# Fitting a helical minibinder to a Clostridium ATP-cone domain

A protein surface that mixes exposed hydrocarbon with charged side chains sets a binder two tasks: covering the nonpolar patches, and leaving each nearby charge either solvated or paired. The site here, on an ATP-cone domain-containing protein from Clostridium, is such a surface, and the binder has 69 residues.

Target sequence: MYILKKDGTKEKFDTSKLKNSIINASNEINVNLNESDLNLLIKCIINVLLSINEEIISSYAVFGVTTDCLKKNGFKEVAKKYVNYCVLL

Starting binder: SAEINRTMKIYGEKFPDSAAIQLAIELIQEQQAKLAAAKGDKKLEAKLRKNIAKVYEQLQGIAGWPLSQ

The two are predicted to dock like this:
């Protein structure tokens, strides 16, 4: 699975980069996601992205699915920081 | 501006359940409030206008997926 970036380039999807982005957002608000929470979030995101059934996924889709999975699993405040972090930092 | 506000309303109505769109709209509103409070600080105003533009671009990208084809 590849990510189509805003500049039109393709990048191989890297779950470690996604995981780090979630961890950084949670740390900004002093929320420590345990292993179980993080595994649940990554599984939610990957399952939704795979359900699109495309080899190339828009970076906006990754951002949207990540934000939706965070809120859906009870991490709305982390989702707010993730949006701020990804868009403004 | 009035164009950004009208666009946010349209996106909120089309995608009422999207957390990403809702939170992007909230972030624009927060930056607009800070911009109003920053009157007279030209450096801060410029930064806040740039932030609003970034969030607006992200909102357009989210709302255009998968409709931008």
């Amino acid at each position: 699975m590849y990510i189509l970036k805003k500049d039109g380039t393709k990048e191989k999807f890297d779950t470690s980069k996604l995981k780090n982005s979630i961890i950084n957002a949670s740390n900004e608000i002093n929320v420590n996601l345990n292993e179980s929470d993080l595994n649940l979030l990554i599984k939610c995101i990957i399952n939704v992205l795979l359900s699109i059934n495309e080899e190339i996924i828009s970076s906006y889709a990754v951002f949207g699915v990540t934000t939706d999975c965070l809120k859906k699993n009870g991490f709305k405040e982390v989702a707010k920081k993730y949006v701020n972090y990804c868009v403004l930092l | 501006s009035a164009e950004i506000n009208r666009t946010m309303k349209i996106y909120g109505e089309k995608f009422p359940d999207s957390a990403a769109i809702q939170l992007a709209i909230e972030l624009i509103q927060e930056q607009q409030a800070k911009l109003a409070a920053a009157k007279g600080d030209k450096k801060l105003e410029a930064k806040l206008r740039k932030n609003i533009a970034k969030v607006y671009e992200q909102l357009q990208g989210i709302a255009g997926w998968p409709l931008s084809q």

At the start, binder helix 2 sets A19 and A20 against the target around T67 and D68, and L23 against target A79, K80 and V83. Binder helix 3 meets target Y60, F63, V87 and L88, with its Q58 hydrogen bonding to target K6.

All structures and outcomes are computed rather than measured, with each effect judged by comparing predicted interfaces. Every round mutates the working design, meaning the best binder so far, and is compared with it.

## 1. L23→V

The predicted grip of the L23→V variant on the target loosens sharply. Leucine rests against target A79, K80 and V83, whereas the valine variant cannot be placed reliably. The shorter, β-branched side chain probably fails to reach that patch, and it also suits a helix less well. Leucine stays.

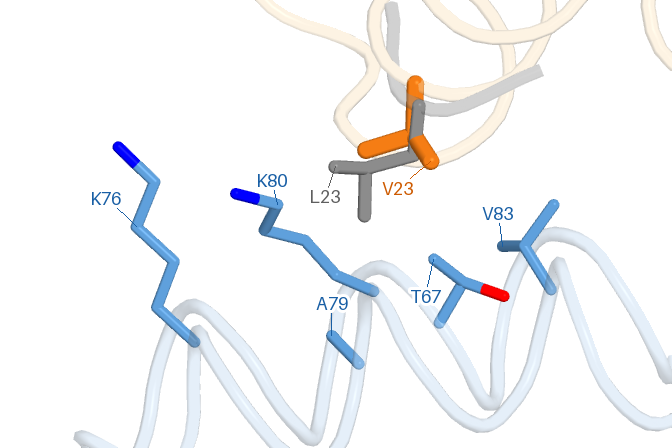
L23→V, with the old side chain in gray, the new one in orange, and target residues including A79, K80 and V83 in blue. Here and below, any dashes link polar atoms that lie close in one sampled model; the discussion ignores those that don't recur across predictions.

## 2. G61→F

As for G61→F, the binder is predicted to end up binding much worse. Glycine in helix 3 only grazes target Y60, while phenylalanine packs against it. Despite a new salt bridge from binder E30 to target K80, binder Q58 loses its hydrogen bond to target K6 and binder A20 leaves target G64. The ring may lever the binder out of position, and it is dropped.

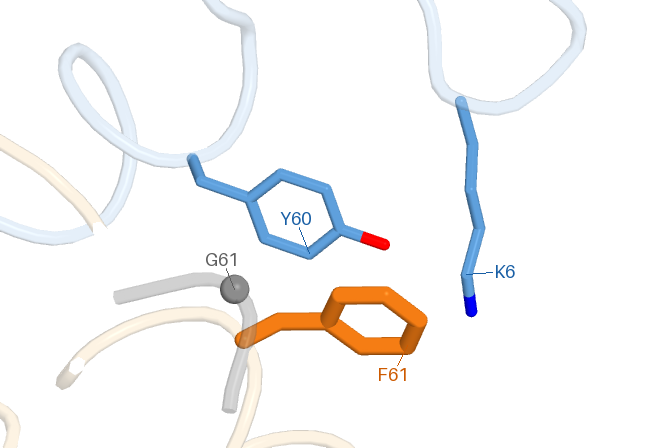
G61→F beside target K6 and Y60.

## 3. A33→K

Predicted consequence of A33→K: strengthened binding. Neither side chain at this helix 2 position keeps contact with the target. Elsewhere, binder E57 gains a salt bridge to target K6 and a hydrogen bond to target Y60, and binder K54 meets target L88, while binder Q22 loses its hydrogen bond to target K71. The effect appears indirect. K33 enters the working design.

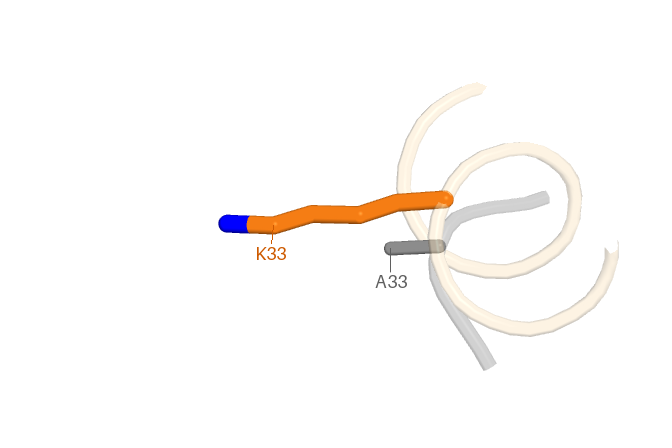
A33→K, with no target residue near enough to draw.

## 4. L23→Y

Modelled binding after L23→Y is weaker. Tyrosine keeps leucine's partners and adds target T67, and binder E26 pairs with target K80. However, binder E57 loses its polar links to target K6 and Y60, and binder V55 leaves target L88. In this background, fitting the ring seems to come at the expense of helix 3, so leucine remains.

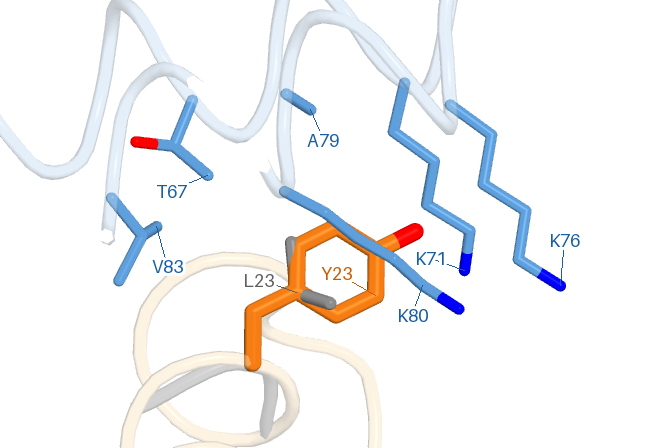
L23→Y among target T67, A79, K80 and V83.

## 5. A19→R

The computed grip of the A19→R variant loosens greatly. Alanine lies against target T67, D68 and K71, with its backbone hydrogen bonded to that aspartate. With arginine, no dependable bound arrangement emerges. Although arginine could in principle pair with target D68, crowding or repulsion from target K71 may prevail. Alanine is retained.

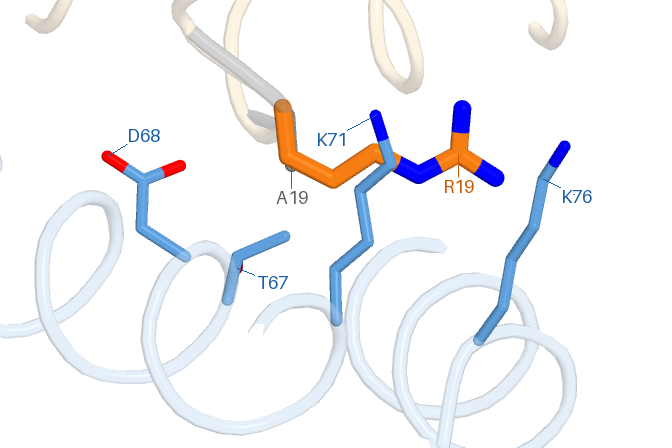
A19→R, laid onto the earlier design's pose, near target T67, D68 and K71.

## 6. Q58→N

With Q58→N, the binder ends up binding far worse in the prediction. Glutamine hydrogen bonds to target K6 while lying against target Y60, F63 and V87. The asparagine variant has no trustworthy placement. Its amide sits one methylene closer to the backbone, plausibly too close to do both jobs. Glutamine stays.

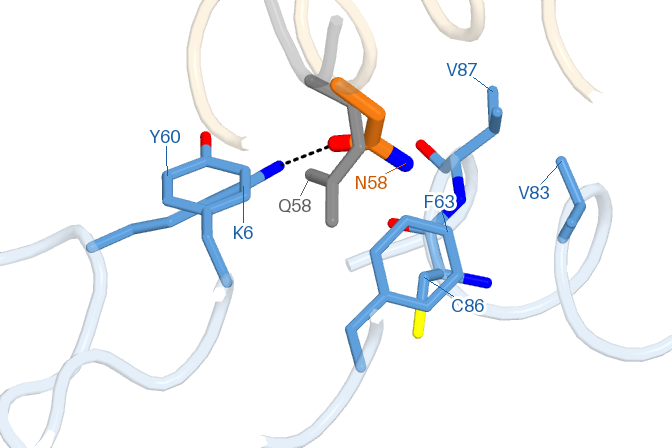
Q58→N with target K6, Y60, F63 and V87.

## 7. I62→T

Computed consequence of I62→T: strengthened binding. Isoleucine in helix 3 presses on target F63, whereas threonine only brushes target Y60 and F63. A smaller, more polar group might ease crowding beside these rings, but the contacts alone do not explain the gain. The working design becomes A33→K/I62→T.

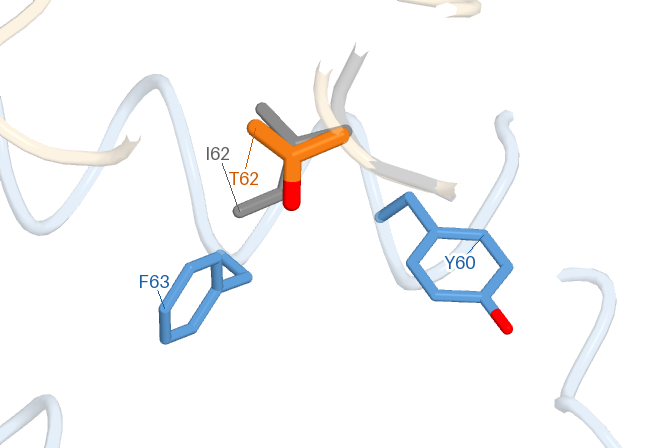
I62→T next to target Y60 and F63.

## 8. A19→M

Binding after A19→M is predicted to be weaker. Methionine keeps alanine's contacts with target T67, D68 and K71, including the backbone hydrogen bond, and binder T62 now meets target F63. No lost contact accounts for the decline. One possibility is that confining a long, flexible side chain costs more than it returns. Alanine remains.

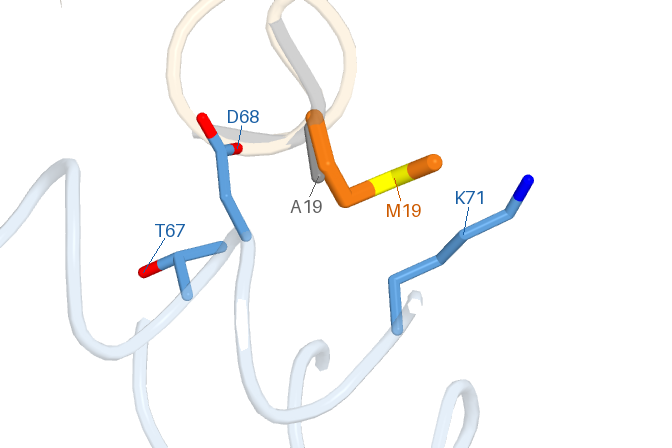
A19→M beside target T67, D68 and K71.

## 9. S68→T

The modelled grip of the S68→T variant neither tightens nor loosens appreciably. At the end of helix 3, serine hardly reaches target D68, while threonine packs against it and forms a hydrogen bond. Such a bond may merely replace one to water. The mutation is not carried forward.

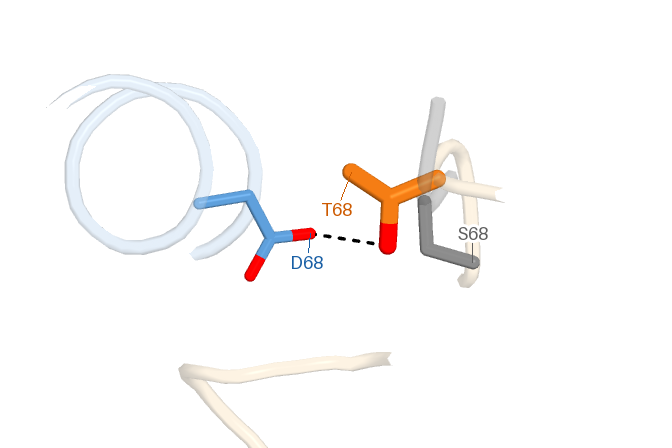
Binder S68→T and target D68.

## 10. Q69→R

As for Q69→R, the binder is expected to bind about as well as before. The terminal glutamine skims target D68 and K72, and arginine makes equally faint contact with target S51. The chain end is probably too mobile for the added charge to matter. Glutamine is kept.

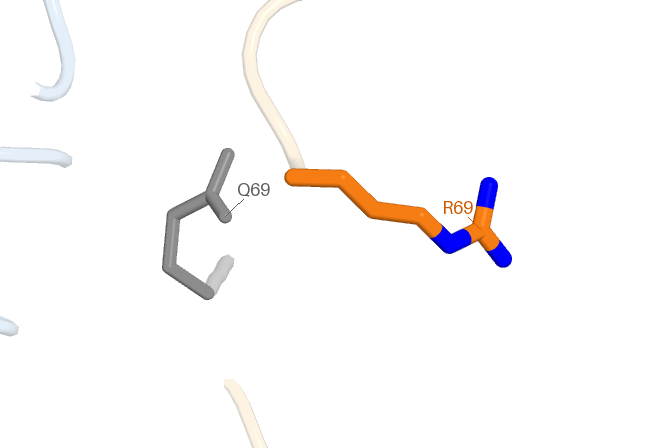
Q69→R, with the old binder laid onto the new pose and no target residue close enough to show.

## 11. N51→L

Predicted consequence of N51→L: greatly weakened binding. Asparagine packs against target L88, but leucine only grazes target N84, V87 and L88. Binder L27 and K54 also leave target L88, and binder L23 leaves target V83. Added hydrophobicity apparently cannot offset a shape that unsettles neighbouring contacts, so asparagine stays.

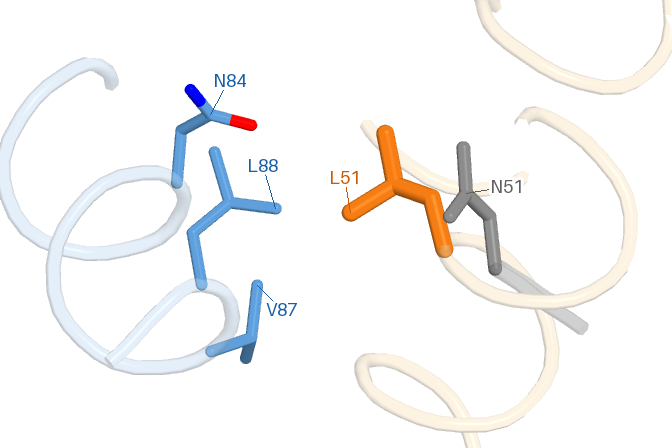
N51→L near target N84, V87 and L88.

## 12. K54→P

Computed binding after K54→P is much weaker. Lysine lies against target L88, whereas proline meets target V87. Binder L27 and V55 lose target L88 too, and binder E57 stops packing against target Y60. Proline lacks a backbone amide hydrogen and likely distorts helix 3. The working design keeps lysine.

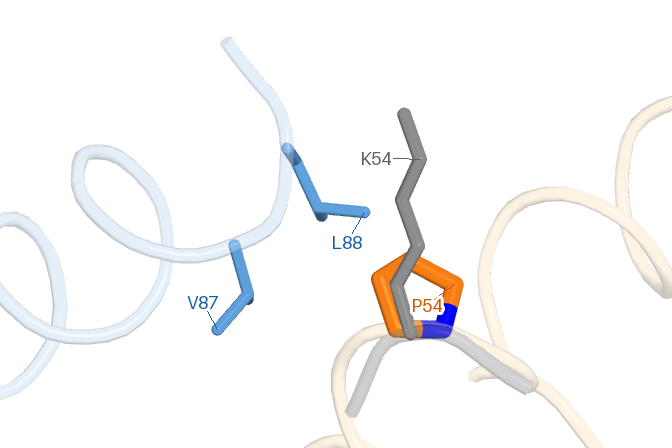
K54→P beside target V87 and L88.

## 13. L23→Y

The predicted grip of the L23→Y variant, now built on A33→K/I62→T, tightens. Tyrosine retains target A79 and K80 and trades target V83 for K71. Binder E26 again forms a salt bridge with target K80, but this time binder E57 and V55 keep their contacts. Only I62→T distinguishes this variant from that of round 4, suggesting that threonine lets the binder accommodate the ring without disturbing helix 3. Y23 is adopted.

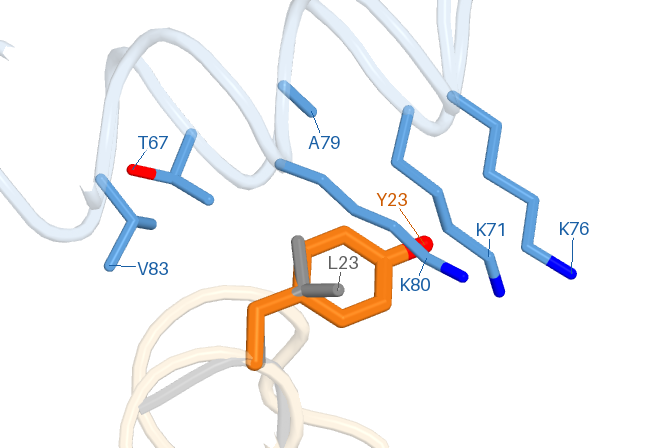
L23→Y among target K71, A79, K80 and V83.

## 14. V55→G

With V55→G, the modelled binder ends up binding about as well as before. Valine covers target V87 and L88, while glycine scarcely reaches the former, and binder K54 also loses target L88. New packing of binder Y23 against target V83 and binder L27 against target V87 may compensate. Valine remains.

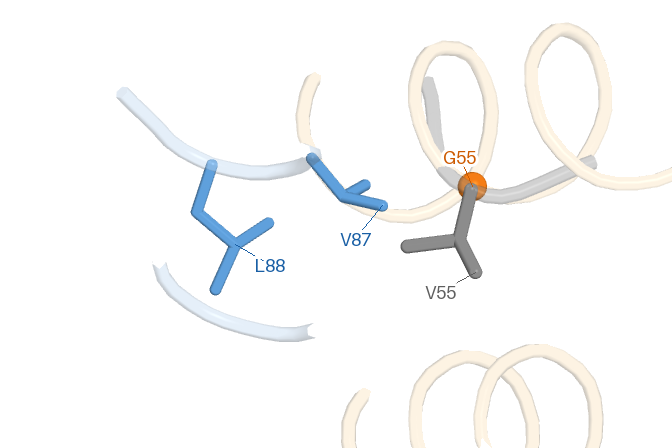
V55→G next to target V87 and L88.

## 15. A20→Y

Expected consequence of A20→Y: severely weakened binding. Alanine sits against target F63, G64 and T67, with a backbone hydrogen bond to target D68. Tyrosine adds target V83 but forfeits that bond, and binder E57 loses its polar links to target K6 and Y60. The ring probably blocks the close approach that a methyl group allows. Alanine stays.

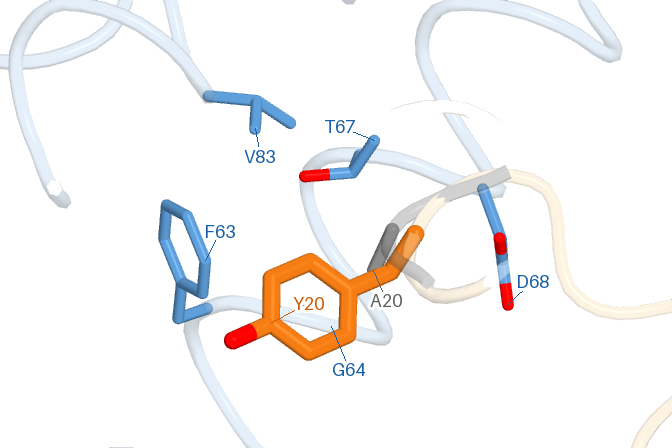
A20→Y with target F63, G64, T67, D68 and V83.

## 16. W65→F

Predicted binding after W65→F is about the same. Tryptophan packs against target S58 and A61 and hydrogen bonds to the serine. Phenylalanine cannot make that bond, but it keeps both neighbours and adds target Y60, which may balance the loss. Tryptophan is retained.

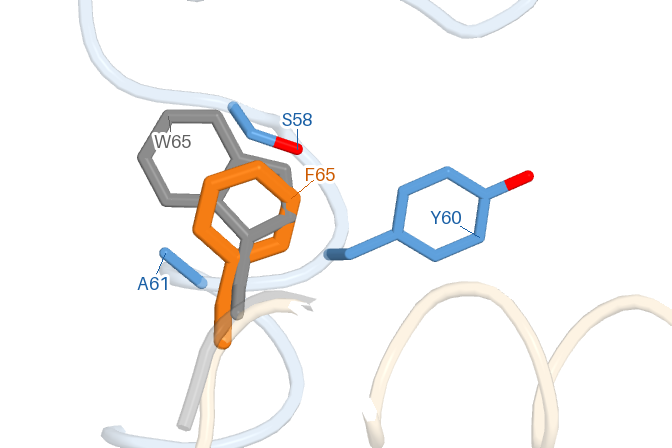
W65→F near target S58, Y60 and A61.

## 17. Y23→W

The computed grip of the Y23→W variant loosens drastically. Tryptophan extends tyrosine's footprint to target T67, K76 and V83. Meanwhile, binder A19 stops packing against target T67 and D68, and binder A20 leaves target G64. The larger ring appears to prop these alanines away from the surface. Tyrosine remains.

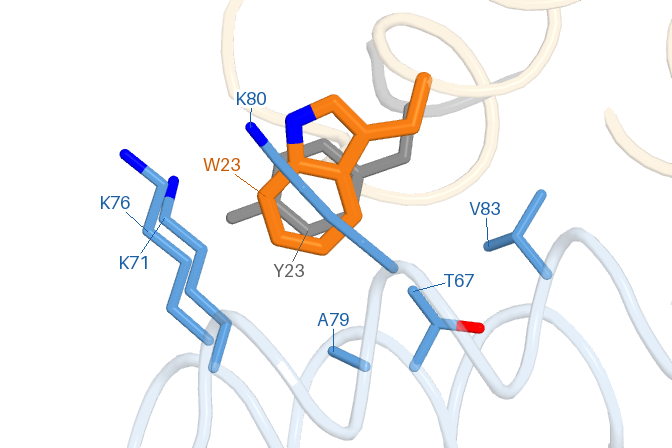
Y23→W among target T67, K71, K76, A79, K80 and V83.

## 18. P66→L

As for P66→L, the binder is predicted to end up binding better. Neither residue has lasting contact with the target. Binder W65 loses its packing against target S58, and binder L67 leaves target I52 and V65, so the contacts do not explain the improvement. Removing proline may regularize the end of helix 3. L66 is adopted.

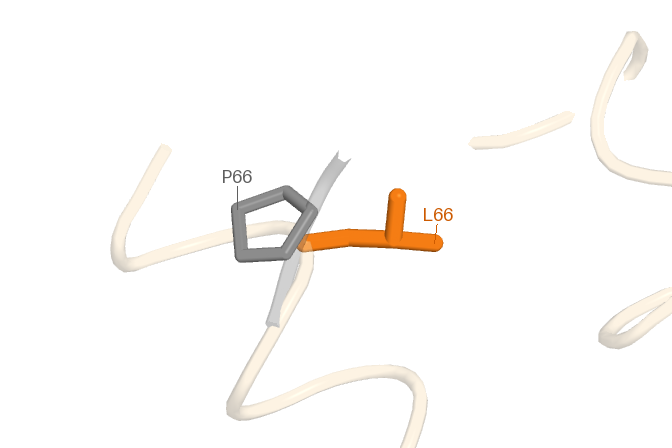
P66→L, with no target residue within drawing distance.

## What the predictions favor

The best design overall carries L23→Y/A33→K/I62→T/P66→L. It is predicted to bind far better than the start, and its interface is modelled with confidence.

Final binder: SAEINRTMKIYGEKFPDSAAIQYAIELIQEQQKKLAAAKGDKKLEAKLRKNIAKVYEQLQGTAGWLLSQ

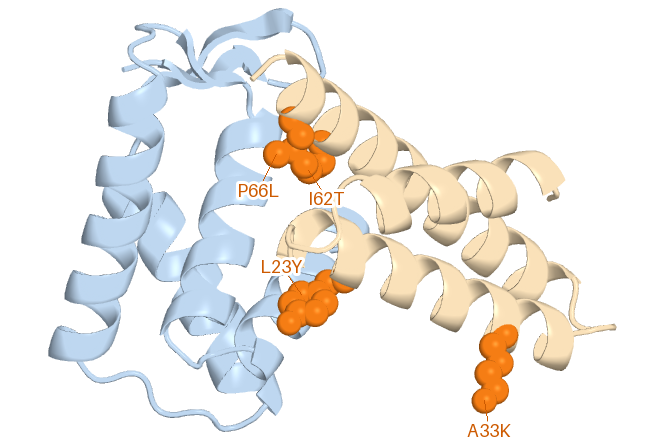
The final complex, with the target in pale blue, the binder in pale orange and side chains that differ from the start as orange spheres.

On binder helix 2, the predictions favor small residues at 19 and 20, where alanines let the backbone hydrogen bond to target D68. Position 23 needs enough bulk to cover target A79 and K80. Leucine serves, tyrosine does better once binder T62 is present, and valine and tryptophan both fare badly. Nearby, binder E26 supplies a negative charge for target K80.

On helix 3, the favored arrangement has the carboxylate of binder E57 and the full-length amide of binder Q58 engaging target K6 and Y60. Binder N51, K54 and V55, together with L27 from helix 2, surround target L88, although position 55 tolerates glycine. Either tryptophan or phenylalanine suits binder position 65, against target Y60 and A61.

The predictions also prefer binder K33, T62 and L66, despite their having little or no direct contact, while the mutations tried at binder 68 and 69 make little difference. They argue against larger side chains at 19 and 20, phenylalanine at 61, leucine at 51 and proline at 54. Extra contact at one position tends not to help when it dislodges the binder elsewhere.